# Fitting a nanobody to an acidic helix and loop on an MmcQ/YjbR protein

An aspartate projecting from a helix marked this site on an MmcQ/YjbR family DNA-binding protein from Prevotellaceae. The starting nanobody surrounded it with CDR2 side chains, while CDR3 lay along the acidic loop that followed. All structures and outcomes here are model predictions, and experiments might show something different.

Target: MDIEELRAYCLSFSPEVEERFPFRQFKAAQNVLAFYISGHIFCFFDINDLTHVTLKCQKEKIDELIAQYDYIDHPYNGNAKYWIGIDAHRADARLLKKLIKDSFSIIVDKYKKAGRQTK

Starting nanobody: QVQLQESGGGLVQPGGSLRLSCAASGRTEGATLMSWFRQAPGKEREFVAVAFWNRDKTFYADSVQGRFTVSRDDAKNTVYLQMNSLKPEDTAVYYCAIKIRTPGGRAFNYWGQGTQVTVSS

The predicted pose of the binder on its target:
């Protein structure tokens, strides 16, 4: 998947999905694009480096994914217990879309009980 | 750079056993796992087994669970695949891979050349 397909897919889940550059103040992360639902990130990547799209993942599945797919690994930074990095260029598009949707669902399910103010 | 050398492939009868070896040489600092994949003619490459280096954990594909065992020798930077109760459907080129994580958090995968396993009467 290229960047425009990736953006379009992330935005397709809800009109409440927000697209931001939350780390612009940090020189090394100026180009990190992040997609939010319910005030929390479910997908982020450097727009100049689609080899590491970072997604929330069920912790029980992380080791198996990393073992089975050589284009999946732990994130560069952050909590490896709950997040994976995936190469958007090498990944099977159906698997990548499924993992993005799973990340969105994990965030929605976790934070829907906190109440949404935007809808 | 890292170099991987697979060995131990060959021709075996159904029900037989083979032991594959994969020796890693070069710069192996940051290795997190070594794994086995296989590719049969006309099929996509598939996962077989993995040994994690940073913890005592292994996984197997369902098709080989209970028949194949992965092990490692840290002193030799070598991983083994013991293949028992071999079936014709296990016929494939077997590839070893190593995942190396850099201090910057990037991971790189290095692949061996493959070794042929043929299970036939």
């Amino acid at each position: 998947m290229d960047i425009e397909e990736l953006r379009a897919y992330c935005l397709s889940f809800s009109p409440e999905v927000e697209e931001r550059f939350p780390f612009r103040q940090f020189k090394a992360a100026q180009n990190v694009l992040a997609f939010y639902i319910s005030g929390h990130i479910f997908c982020f990547f450097d727009i100049n480096d689609l080899t590491h799209v970072t997604l929330k993942c069920q912790k029980e599945k992380i080791d198996e994914l990393i073992a089975q797919y050589d284009y999946i690994d732990h994130p560069y930074n952050g909590n490896a217990k709950y997040w994976i990095g995936i190469d958007a260029h090498r990944a099977d598009a159906r698997l990548l879309k499924k993992l993005i949707k799973d990340s969105f669902s994990i965030i929605v399910d976790k934070y829907k009980k906190a109440g949404r103010q935007t809808k | 750079q890292v170099q991987l050398q697979e060995s131990g492939g060959g021709l075996v009868q159904p029900g037989g056993s083979l032991r594959l070896s994969c020796a890693a040489s070069g710069r192996t600092e940051g290795a997190t796992l070594m794994s086995w994949f296989r590719q049969a003619p006309g099929k996509e490459r598939e996962f077989v087994a993995v040994a994690f280096w940073n913890r005592d954990k292994t996984f197997y594909a369902d098709s080989v669970q209970g028949r194949f065992t992965v092990s490692r020798d840290d002193a030799k930077n070598t991983v083994y695949l013991q293949m028992n109760s071999l079936k014709p459907e296990d016929t494939a080129v077997y590839y070893c891979a190593i995942k190396i994580r850099t201090p910057g958090g990037r991971a790189f995968n290095y692949w061996g050349q493959g070794t042929q396993v043929t299970v036939s009467s």

Numbering runs sequentially along each chain, not by an antibody scheme. Every substitution was made in the nanobody, on the best design so far, called the parent sequence.

## CDR2 on the helix, CDR3 on the loop

The first trial combined Phe52Thr and Asn109Arg. Phe52 in CDR2 had rested against that helix aspartate, target Asp63, while Asn109 in CDR3 hydrogen-bonded to the backbone of target Asp70. The modelled interface deteriorated. No reliable pose emerged, and the two effects could not be separated.

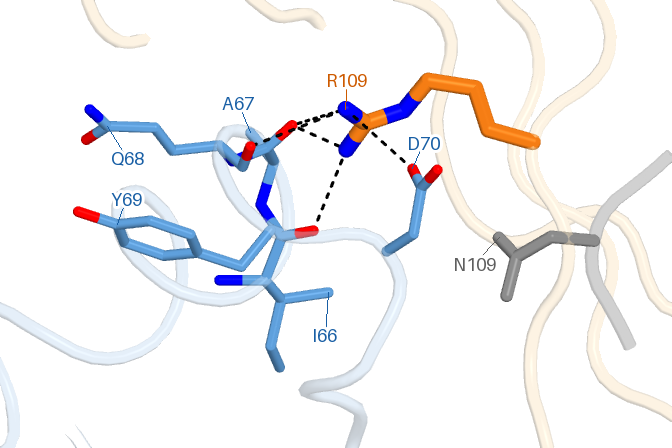
Asn109Arg, with the old side chain gray, the new one orange and target residues Ile66 to Asp70 blue. The close-ups each come from a single predicted structure, whose polar contacts are dashed; the text goes by what most predictions agree on, which may be fewer bonds.

Next came Lys99Tyr with Asn109Gly, both in CDR3. Lys99 had touched target Ile66 and Asp73 and hydrogen-bonded to the backbone of Ile72. This time the interface deteriorated sharply, leaving the pose uncertain. Removing two side chains that bonded to the target's backbone was a plausible cause.

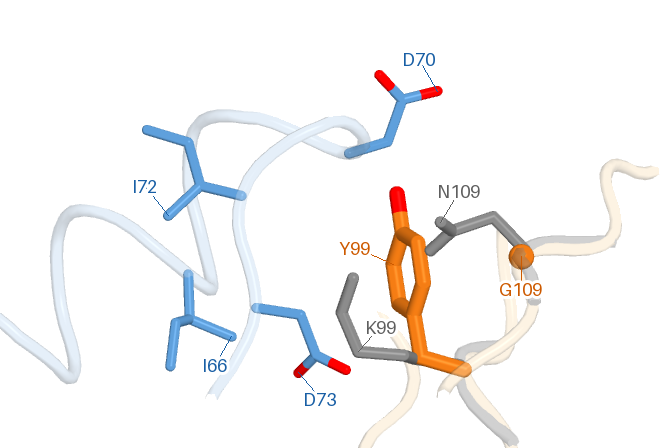
Lys99Tyr and Asn109Gly, overlaid on the earlier pose near target Ile66, Asp70, Ile72 and Asp73.

Lys99His changed the same lysine alone. A large deterioration followed, with no dependable pose. Histidine is shorter and mostly neutral, so it probably could not replace an ammonium group reaching the target's backbone.

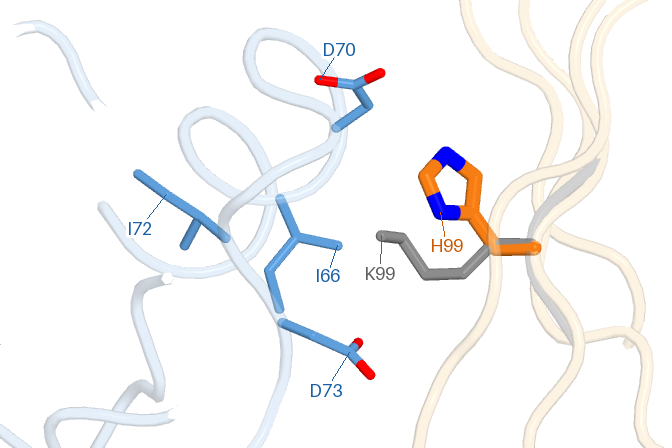
Lys99His, overlaid on the earlier pose near target Ile66, Ile72 and Asp73.

Phe52Leu exchanged the ring against target Asp63 for a branched aliphatic group. The modelled interface deteriorated, and the nanobody's placement became unclear. Hydrophobicity alone was apparently insufficient, and a flat ring may have fitted better.

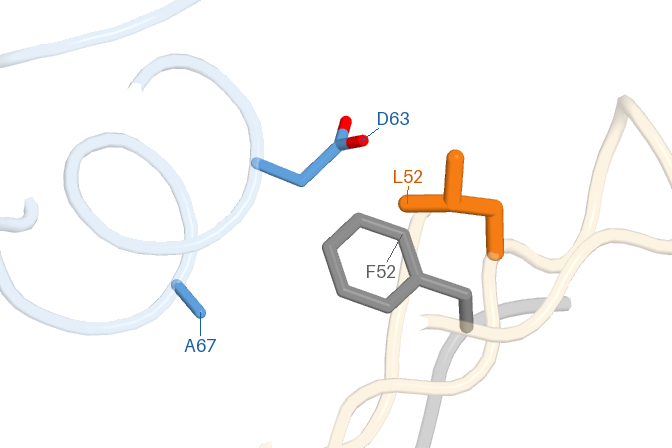
Phe52Leu beside target Asp63 and Ala67.

In CDR3, Gly105Ser and Ala107Gly replaced a glycine that grazed target Pro75 and Tyr76 and an alanine lying against target Asp73. The interface held about level, so the parent sequence stayed. Ser105 found no lasting partner, Gly107 only brushed Asp73, and nanobody Asn109 lost its backbone hydrogen bond, suggesting some slack in this stretch.

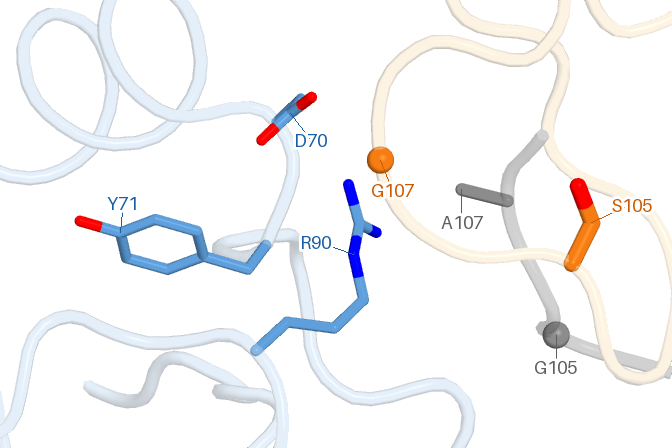
Ala107Gly and Gly105Ser near target Asp70, Tyr71 and Arg90, with the old binder overlaid on the new pose.

Arg55Phe and Lys99Leu replaced a CDR2 arginine salt-bridged to target Asp63 and the lysine bonded to target Ile72. The modelled interface deteriorated badly, without a trustworthy pose. Leucine's inability to donate a side-chain hydrogen bond may have been enough, though the arginine's share was unknown.

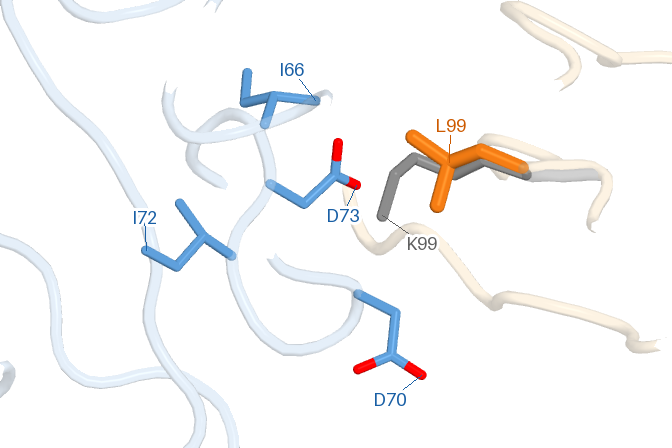
Lys99Leu, overlaid on the earlier pose near target Ile66, Ile72 and Asp73.

## The helix face around target Ala67

Val50Tyr was paired with Arg106Ile. Val50 in CDR2 had sat against target Ala67, and Arg106 in CDR3 had leaned on and hydrogen-bonded to target Tyr76. The deterioration was severe. With no settled pose to inspect, crowding by tyrosine and loss of the arginine's contacts both remained possible reasons.

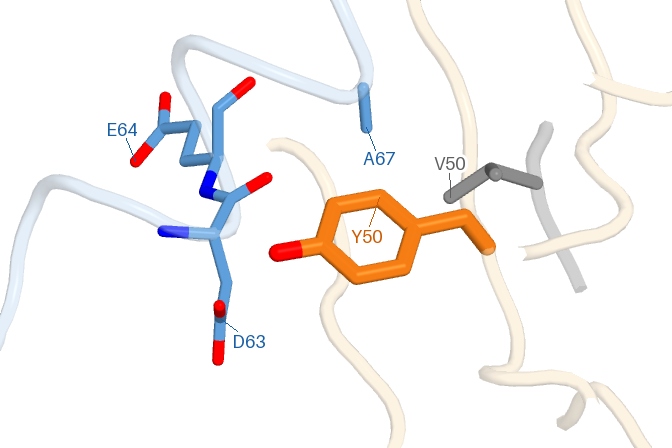
Val50Tyr beside target Asp63, Glu64 and Ala67.

Leu33Ile, Arg55Tyr and Arg106Gly altered a CDR1 leucine that skimmed target Ile66 and the arginines contacting target Asp63 and Tyr76. Again the interface deteriorated greatly, and the pose was unresolved. Shedding two positive charges near an acidic surface might have contributed, but no substitution was isolated.

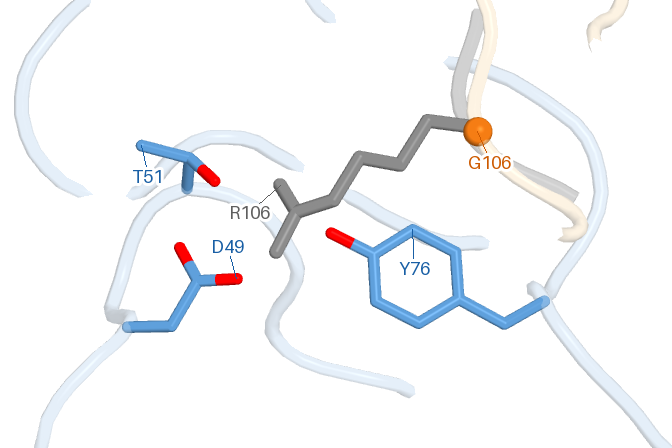
Arg106Gly, overlaid on the earlier pose near target Asp49, Thr51 and Tyr76.

Another trial brought together Val50Leu, Phe52Tyr and Gly105Glu. The valine had touched target Ala67 and the phenylalanine target Asp63, while the glycine made only glancing contact. The modelled interface improved greatly, and this became the parent sequence.

Tyr52 kept a ring against target Asp63 and added hydrogen bonds to it and to target His74. Leu50 also met Asp63, whereas Glu105 had no steady partner. The pose shifted: nanobody Leu33 and framework Phe37 settled onto target Ala67, framework Phe47 moved from target Ala67 and Gln68 to Glu64, and nanobody Arg55 lost its salt bridge. The new hydroxyl offered an attractive explanation, although all three substitutions arrived together.

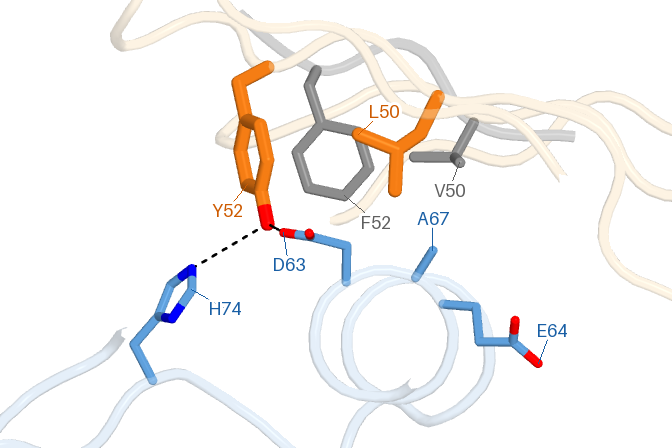
Phe52Tyr and Val50Leu beside target Asp63, Glu64, Ala67 and His74.

## The end of the helix and its neighbours

Lys57Tyr, Arg106Asp and Asn109Asp followed. In the shifted pose, Lys57 in CDR2 formed a salt bridge with target Asp63, and Arg106 paired with target Asp87 while lying against the like-charged Arg90. Asn109 hydrogen-bonded to the target backbone at Ala67 and Gln68 and touched Asp70. The interface deteriorated steeply, with no credible pose. Lost salt bridges could have mattered, as could exchanging an amide donor for a carboxylate beside Asp70.

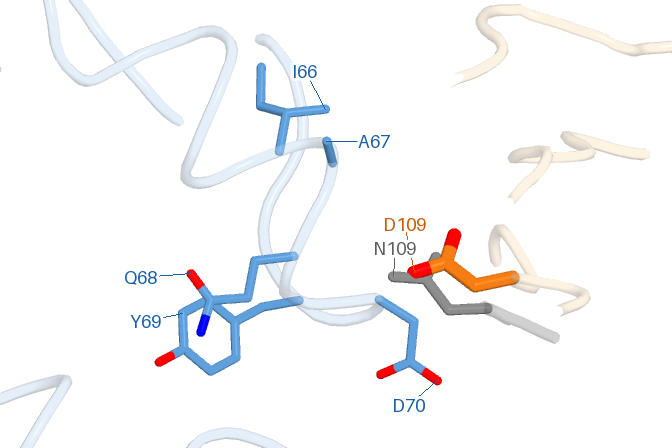
Asn109Asp beside target Ala67, Gln68 and Asp70.

Leu33Phe and Asn109Ser enlarged the residue on target Ala67 and shortened the one bonded to the helix end. A large deterioration resulted, and placement was uncertain. Phenylalanine may have crowded the helix, or serine may have fallen short of its backbone.

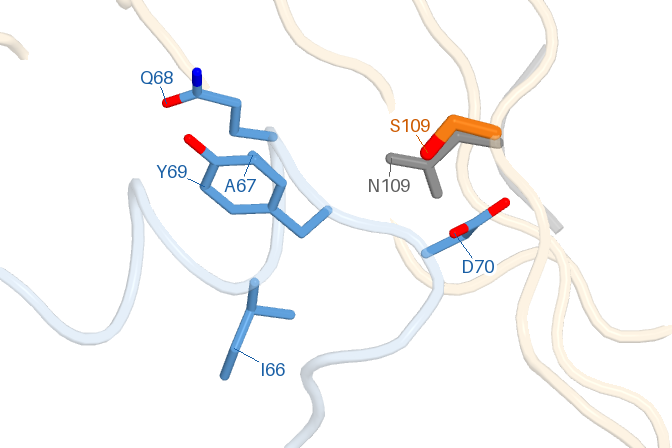
Asn109Ser, overlaid on the earlier pose near target Ala67, Gln68 and Asp70.

Ala107Ser added a hydroxyl to a residue whose backbone hydrogen-bonded to target Arg90. The modelled interface was essentially unchanged, and the substitution was dropped. Ser107 kept that bond and added one to target Asp73, which also gained a salt bridge from nanobody Lys99. These extra contacts did not explain the flat result.

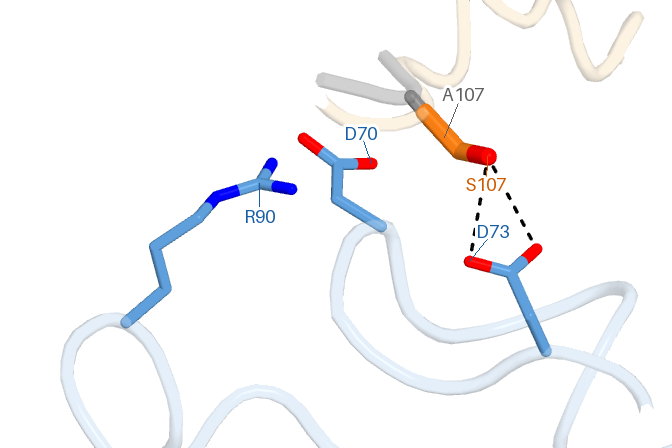
Ala107Ser beside target Asp70, Asp73 and Arg90.

Leu50Val put the original valine back where leucine had been touching target Asp63. The interface improved, giving a new parent sequence. Val50 and framework Phe47 both regained contact with target Ala67, suggesting that a compact side chain seated the helix better. The earlier gain therefore probably came from Phe52Tyr, Gly105Glu or both.

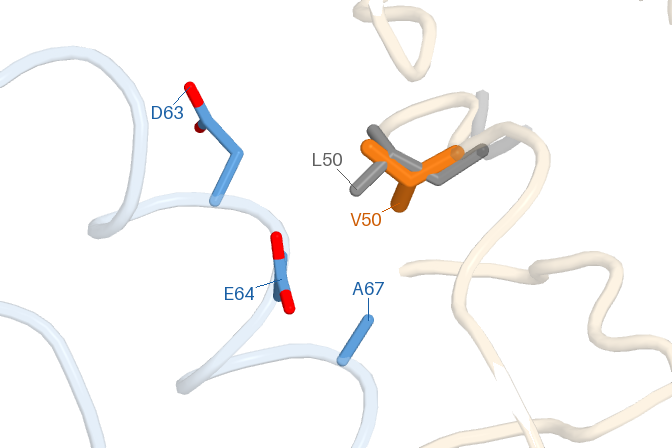
Leu50Val beside target Asp63, Glu64 and Ala67.

Leu33Asp came with Thr58Tyr in CDR2 and Phe108Tyr in CDR3. Leu33 had covered target Ala67, Thr58 had no stable contact, and Phe108 only grazed target Asp70 and Arg90. The modelled interface deteriorated heavily. Asp33 scarcely reached target Ile66 and Ala67, and neither tyrosine added contacts, so trading hydrophobic packing for a charge seemed the likeliest cause.

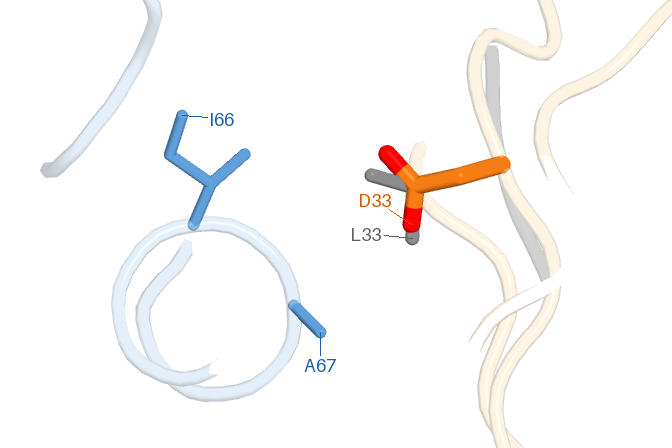
Leu33Asp beside target Ile66 and Ala67.

## Polar contacts across the site

Ser35Leu, Tyr52Val and Lys99Glu were tried together. Ser35 in CDR1 had lightly touched target Ala67, Tyr52 had bonded to target Asp63, and Lys99 by now donated hydrogen bonds to the target backbone at Ile66, Tyr69 and Ile72. The interface deteriorated drastically and lacked a reliable pose. Glutamate would be a poor partner for carbonyl oxygens, though the missing ring or bulkier leucine could also have hurt.

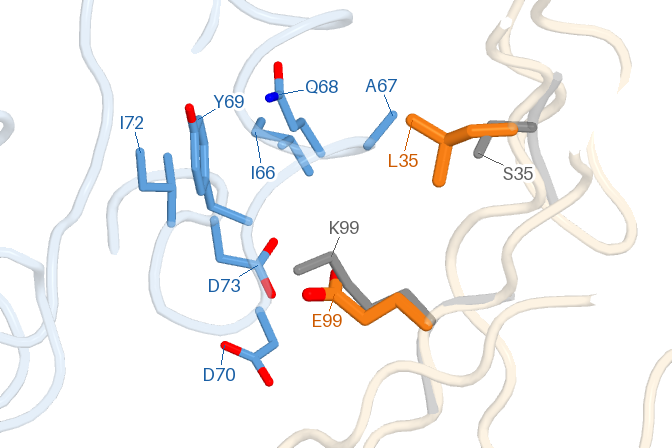
Lys99Glu and Ser35Leu, overlaid on the earlier pose near target Ile66, Ala67, Tyr69 and Ile72.

Arg106Glu and Ala107Asn changed the arginine lying against target Arg90 and the alanine whose backbone bonded to it. The modelled interface improved, and both entered the parent sequence. Glu106 formed a salt bridge with Arg90, while Asn107 retained the backbone bond and hydrogen-bonded to target Asp73. Serine had made a similar bond without benefit, which pointed toward the switch from repulsion to attraction, although Arg106Glu was never tested alone.

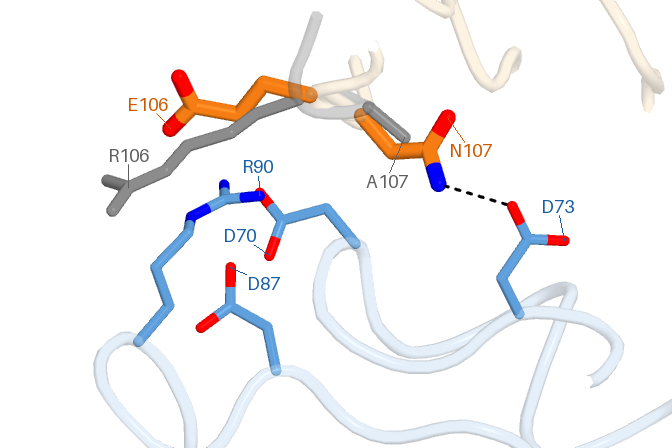
Ala107Asn and Arg106Glu beside target Asp73, Asp87 and Arg90.

Tyr52Phe and Arg55Asp removed the hydroxyl bonded to target Asp63 and reversed the charge of a residue resting on target His74. There was a major deterioration, with no clear pose. The lost hydrogen bond and a new negative charge near the acidic helix were both reasonable suspects.

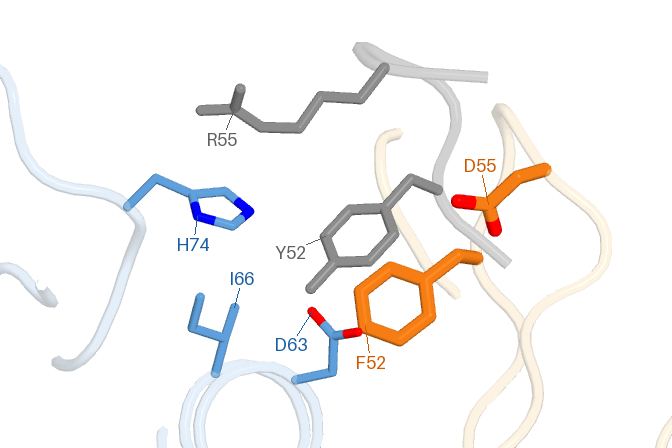
Tyr52Phe and Arg55Asp beside target Asp63, Ile66 and His74.

Phe59Trp enlarged a CDR2 ring lying against target Asp63. The interface stayed much the same, and the parent sequence was retained. Trp59 kept that contact and also reached target Glu60, but the added surface apparently offered little.

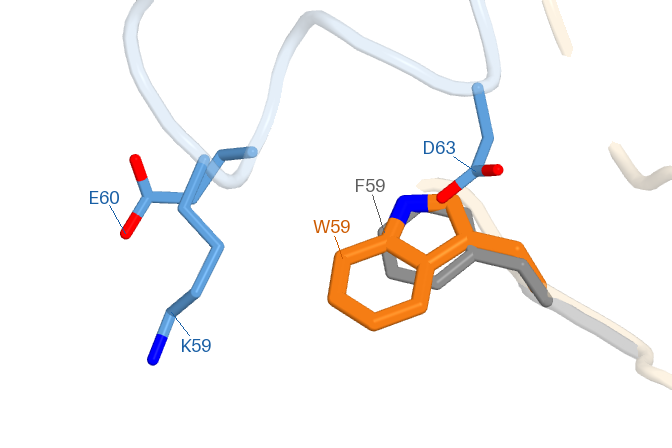
Phe59Trp beside target Lys59, Glu60 and Asp63.

## The whole interface

The best design carried Phe52Tyr, Gly105Glu, Arg106Glu and Ala107Asn. Its interface was confidently modelled and greatly improved over the start.

Final nanobody: QVQLQESGGGLVQPGGSLRLSCAASGRTEGATLMSWFRQAPGKEREFVAVAYWNRDKTFYADSVQGRFTVSRDDAKNTVYLQMNSLKPEDTAVYYCAIKIRTPGEENFNYWGQGTQVTVSS

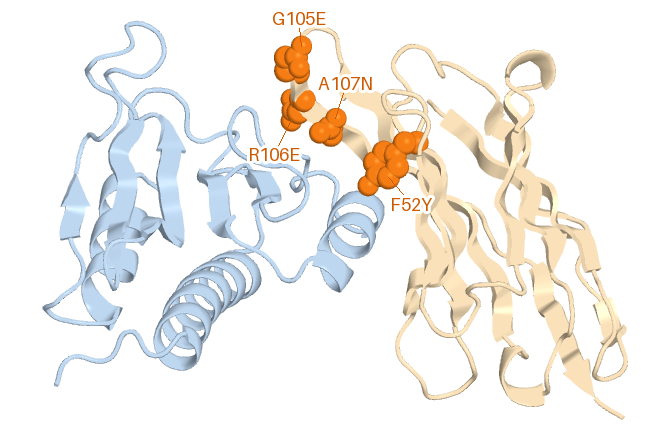
The final complex, with the target pale blue, the nanobody pale orange and side chains differing from the start as orange spheres.

On the helix, the predictions favored an aromatic ring at nanobody position 52, preferably tyrosine bonded to target Asp63, with nanobody Lys57 and an aromatic residue at 59 alongside. Target Ala67 was best covered by compact Val50 and the nanobody's hydrophobic Leu33, Phe37 and Phe47.

In CDR3, they favored Lys99 and Asn109 as donors to the target's backbone, Arg101 and Asn107 facing target Asp73, and Glu106 opposite target Arg90. They argued most directly against replacing Lys99, removing the ring at 52 or enlarging Val50. Charge at 33 and replacements for Asn109 also looked unfavorable, though that evidence came only from combined substitutions.